Researcher: How can a small binder cover a patch of greasy side chains while accommodating the charged groups around it? That is the problem posed by this site on a bacterial calcineurin-like phosphoesterase domain-containing protein.

The target sequence is: MKKFIFCSDLHGDVQDHDTVDALYQFADVYKPDVKVFGGDLFDFRNIRRGAGPAERQDSMACDIECGLEFLSKFEPDVLLLGNHDKRLWDTAEYHTHGIVQDAARQGVREILYRCRKIKCKVIPYDAAKGYHDLGRIRFIHGYHAGIFATKKHAEIYAPPSGIVLHGHTHAIQYHSIAKPKGGAGMGVGCLAQTDMSYNKHMTGRMMHQNGFAYGYADGTEWNVFQAKKGKKWHLVKELMTIG

The starting minibinder is: MEPEEYSESDARKLIWMLEFFLRSGSLKRFPRPNFRSFRSAVIEAFEQTGLSNFSEEDQEVYREFRRIPD

Modeller: The binder lays its first helix across a mostly helical surface, helped by the following loop and second helix. All structures and effects on binding here are computed from a model of the interface, not measured.

Researcher: What does L51I+P69E do?

Modeller: It is predicted to be beneficial and becomes the parent sequence, on which the following mutant is built. Both binder positions lie in loops, without lasting target contact before or after. Elsewhere, binder Lys13, Leu14 and Glu19 gain contacts with target His95, Val100 and Met60, respectively, so any benefit is presumably indirect.

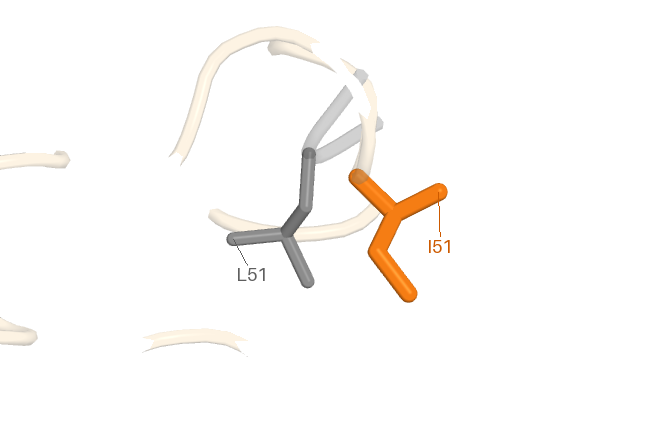
L51I, with the old binder laid onto the new pose, the old side chain gray and the new orange; target residues, blue in close-ups, are too distant to appear. The close-ups each come from a single predicted structure, whose polar contacts are dashed; the text goes by what most predictions agree on, which may be fewer bonds.

Researcher: And E4Y+A41E?

Modeller: This mutant is expected to reduce affinity and is set aside. Binder loop residue Glu4 only grazes target His97 in the parent, while Ala41, in the second helix, rests against target Ile99. The mutant cannot be placed reliably. A carboxylate beside isoleucine may be unfavorable, but the mutations cannot be separated.

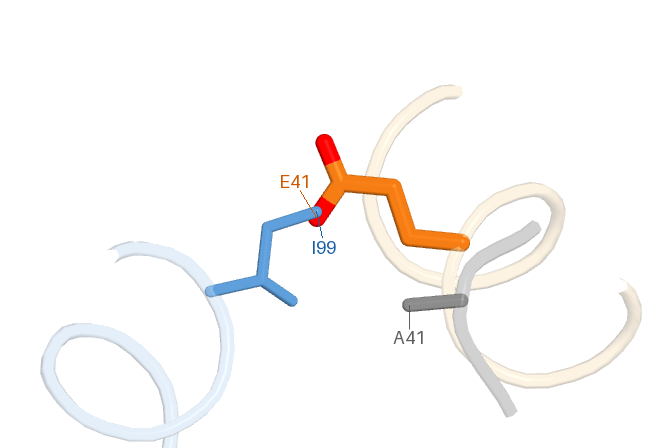
A41E near target Ile99, with the mutant laid onto the parent's pose.

Researcher: What about P31H+E56S?

Modeller: The pair is predicted to be deleterious, so the parent stays. Binder loop position 31 brushes target Gln106 with either side chain, and position 56, in the third helix, makes no stable contact. The contacts do not explain the loss.

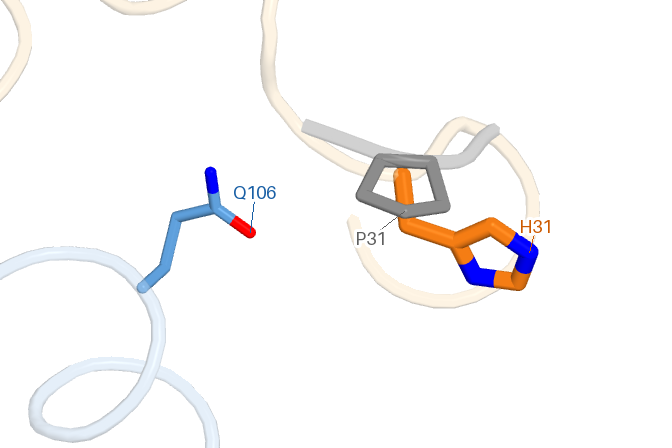
P31H beside target Gln106.

Researcher: How does E5Q+F20Y fare?

Modeller: It is expected to reduce affinity sharply and is dropped. Binder Glu5, in the opening loop, hardly reaches target His97, whereas Phe20, on the first helix, nestles against target Ile64, Gly107, Glu110 and Ile111. The mutant's pose is uncertain. Burying tyrosine's hydroxyl could be costly, though E5Q may contribute.

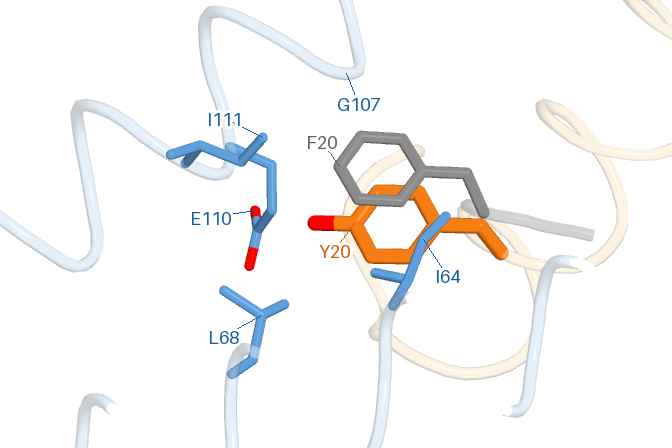
F20Y among target Ile64, Leu68, Gly107, Glu110 and Ile111.

Researcher: What happens with F21L?

Modeller: It is expected to enhance affinity greatly and becomes the parent sequence. Leucine keeps phenylalanine's contacts from the first helix to target Ala103 and Gln106, but the pose shifts. Binder Trp16 gains packing and a backbone hydrogen bond at target Arg56, and binder Met17 reaches target Ile47, while some contacts with target Val100 and Phe44 disappear. The smaller side chain may let the helix settle better.

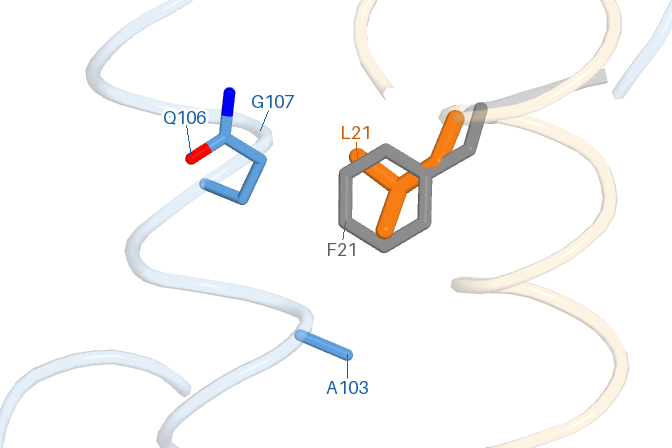
F21L beside target Ala103, Gln106 and Gly107.

Researcher: And M17F+A41G?

Modeller: Predicted to be beneficial, this pair is carried forward. On the binder's first helix, Phe17 keeps methionine's contacts with target Met60, Leu88, Ala103 and Ala104, trading Ile47 for Thr91 and Val100. Binder Gly41 largely lets go of target Ile99, and binder Trp16 and Glu19 lose hydrogen bonds. An aromatic ring plausibly fills this hydrophobic hollow better, although neither mutation is assessed alone.

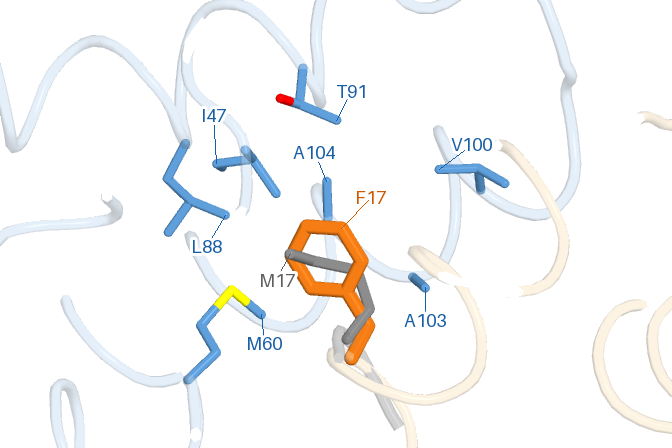
M17F among target Ile47, Met60, Leu88, Thr91, Val100, Ala103 and Ala104.

Researcher: What does S26Q do?

Modeller: It is predicted to be strongly deleterious and is not kept. Binder loop residue Ser26 hydrogen bonds to target Gln106 and Glu110, with an additional backbone bond to Gln106. Glutamine retains only a bond to Gln106 and packing against Glu110, and binder Leu21 loses target Ala103. Despite new contacts elsewhere, the longer side chain seems to disrupt a close polar fit.

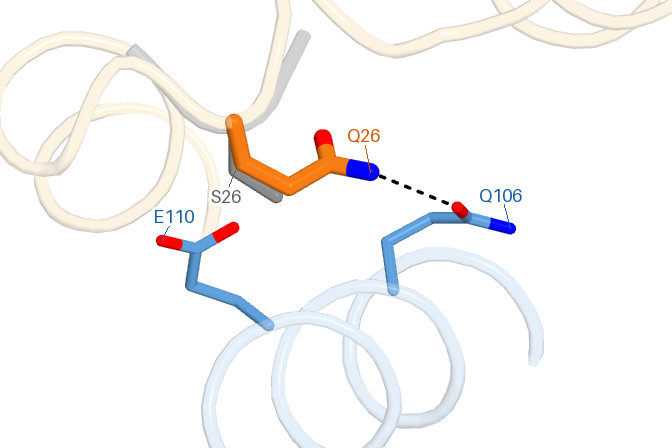
S26Q beside target Gln106 and Glu110.

Researcher: How about L14E+R29P?

Modeller: This is expected to reduce affinity greatly, leaving the parent unchanged. In the parent, first-helix Leu14 covers target Ile99, while loop residue Arg29 forms a salt bridge with target Glu110 and leans on Tyr113. The mutant has no dependable placement. Adding charge at a greasy contact, removing the bridge or constraining the loop could each be responsible.

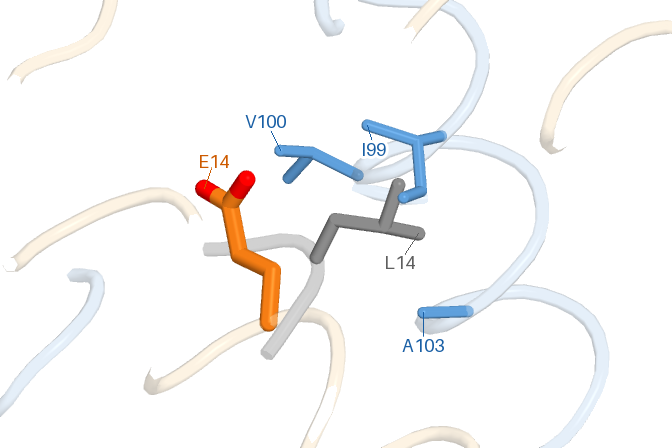
L14E near target Ile99, Val100 and Ala103.

Researcher: And L14S+L21F?

Modeller: The mutant is predicted to be highly deleterious and is discarded. Binder Ser14 only skims target Ile99 and Val100, and Phe21 meets the same target residues as leucine. Binder Phe17 loses target Thr91 and Val100, and binder Arg23 loses packing against target Glu65. Reversing the favorable F21L probably costs something, so serine's share is unclear.

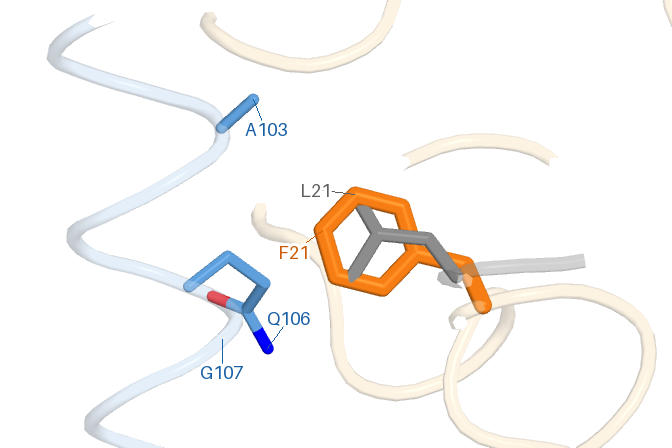
L21F beside target Ala103, Gln106 and Gly107.

Researcher: What about D10E+F30L?

Modeller: It is predicted to be neutral, and the parent stands. At first-helix position 10, glutamate preserves aspartate's hydrogen bond to target His95 and contact with His97. Binder loop residue Leu30 has less contact with target Gln106 than phenylalanine does. Backbone hydrogen bonds to target Gln106 and Arg114 disappear, perhaps offset by new packing against Glu110 and Ile99.

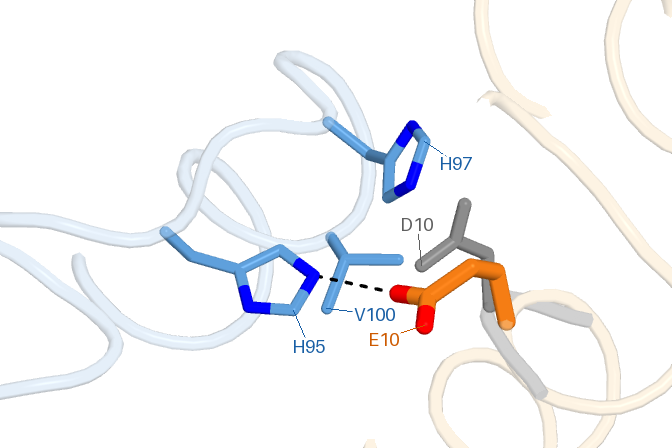
D10E near target His95, His97 and Val100.

Researcher: How does S9E+F30Y fare?

Modeller: It is expected to enhance affinity and becomes the parent sequence. On the binder's first helix, Ser9 has no lasting partner, but Glu9 forms a salt bridge with target Arg56. Binder Tyr30 keeps the ring contact with target Gln106, neighboring Pro31 gains target Arg109, and binder Val42 replaces Phe38 against target Ile99. Charge pairing is a plausible contributor, but either mutation could matter.

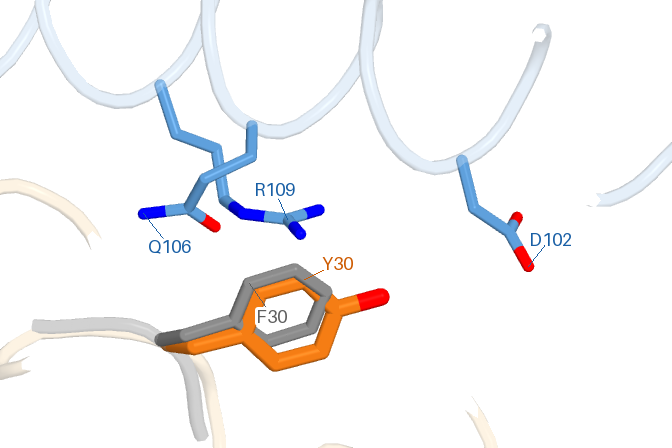
F30Y near target Asp102, Gln106 and Arg109.

Researcher: And F20W+F38D?

Modeller: A large reduction in affinity is expected, so the parent stays. Binder Phe20 lies against target Ala61, Ile64, Leu68 and Glu110, and second-helix Phe38 against target Asp102 and Ala103. The mutant's position is unresolved. Tryptophan may crowd its site, while aspartate removes a ring and could repel Asp102.

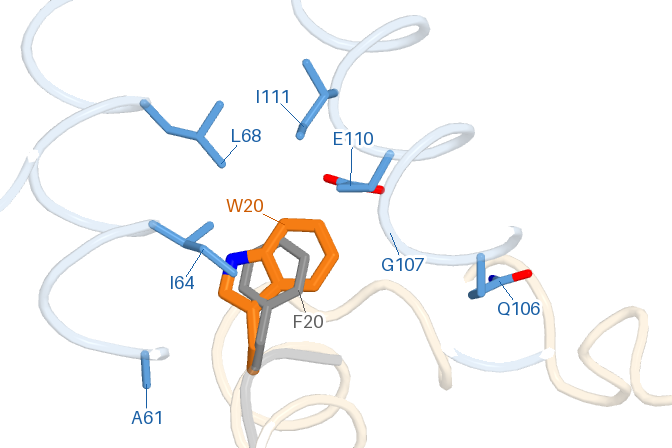
F20W among target Ala61, Ile64, Leu68, Gln106, Gly107, Glu110 and Ile111.

Researcher: What about F20W+R23G?

Modeller: This is predicted to be deleterious and is not adopted. Binder Trp20 does find a place, losing target Leu68 but reaching Gly107 and Ile111 and hydrogen bonding to Glu65. Binder Gly23 gives up arginine's salt bridge with Glu65 and contact with Ala61, and may loosen the first helix. The milder loss suggests that F38D contributes to the previous result.

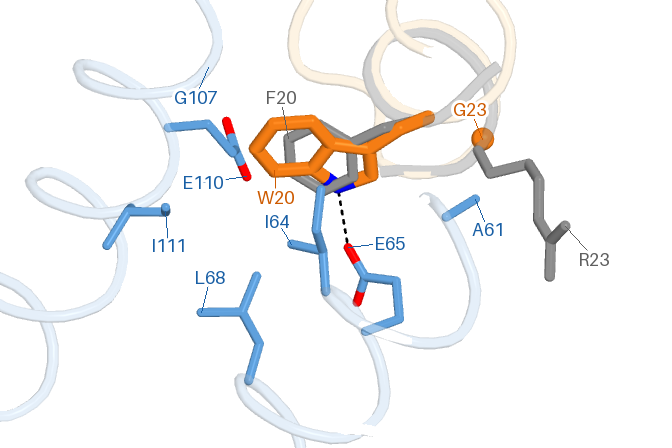
F20W+R23G near target Ala61, Ile64, Glu65, Leu68, Gly107, Glu110 and Ile111.

Researcher: What does Q48K do?

Modeller: Affinity is expected to stay about the same, and Gln48 is retained. Neither side chain at this second-helix position engages the target consistently, which probably explains the tolerance.

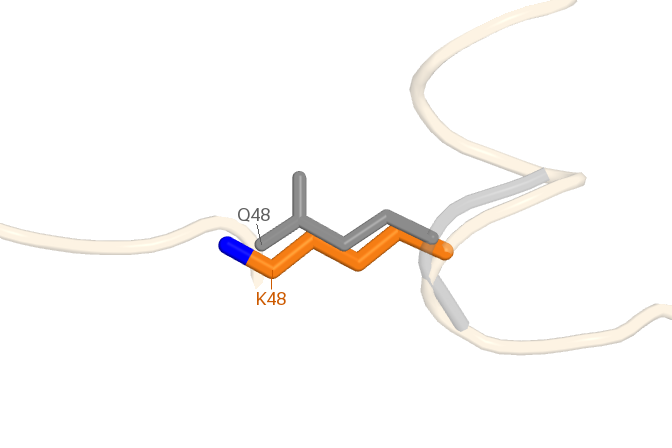
Q48K, with no target residue near enough to draw.

Researcher: And S24T?

Modeller: It is predicted to be neutral and is not carried forward. Binder Ser24, ending the first helix, brushes target Glu110 and Arg114, whereas threonine makes a backbone hydrogen bond with Arg114. Meanwhile, binder Phe20 trades target Ala61 and Leu68 for Met60 and Gly107. Gains and losses appear to balance.

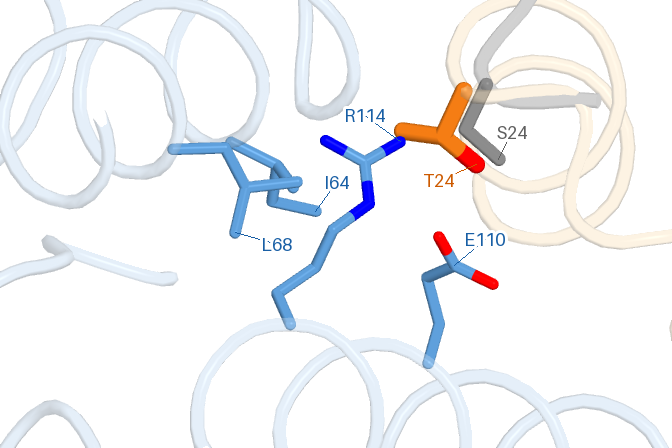
S24T near target Ile64, Leu68, Glu110 and Arg114.

Researcher: How about R23W+F38E?

Modeller: The pair is expected to reduce affinity severely and is dropped. It removes binder Arg23's salt bridge with target Glu65 and replaces the ring beside target Asp102 with an acid. No trustworthy pose emerges, and either change could be responsible.

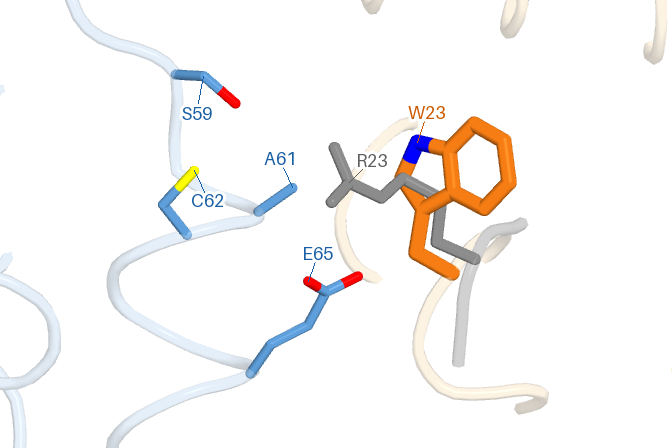
R23W near target Ser59, Ala61, Cys62 and Glu65.

Researcher: Which design comes out best overall?

Modeller: The one carrying S9E+M17F+F21L+F30Y+A41G+L51I+P69E. It has a confidently modelled interface and is predicted to bind far better than the starting design.

Its sequence is: MEPEEYSEEDARKLIWFLEFLLRSGSLKRYPRPNFRSFRSGVIEAFEQTGISNFSEEDQEVYREFRRIED

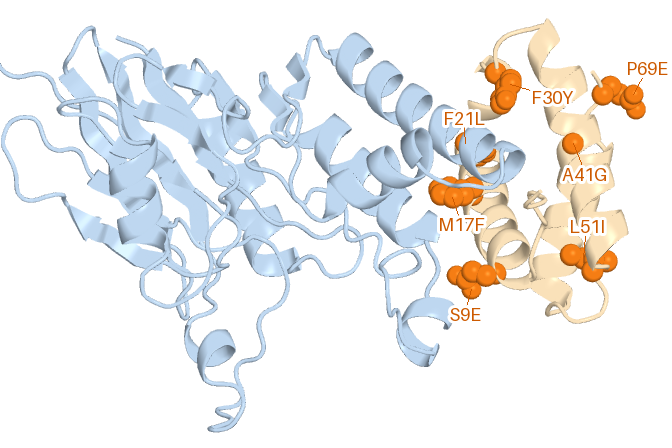
The final complex, with the target pale blue, the binder pale orange and side chains differing from the start as orange spheres.

Researcher: What does this target want from a binder?

Modeller: The predictions favor a hydrophobic helix face: binder Leu14 against target Ile99, Trp16 against Ile47 and Met60, Phe17 in the hollow by Leu88, Phe20 against Ile64 and Leu68, and leucine rather than phenylalanine at 21. Around it, they favor small, hydrogen-bonding Ser26, an acid at 10 facing target His95, and complementary charges, with binder Glu9, Arg23 and Arg29 meeting target Arg56, Glu65 and Glu110.

The best-supported changes to avoid are phenylalanine at binder position 21 and glutamine at 26. With less certainty, because the evidence comes from paired mutations, the predictions also disfavor polar residues at 14, larger rings at 20, acids at 38 or 41, and losing either arginine salt bridge.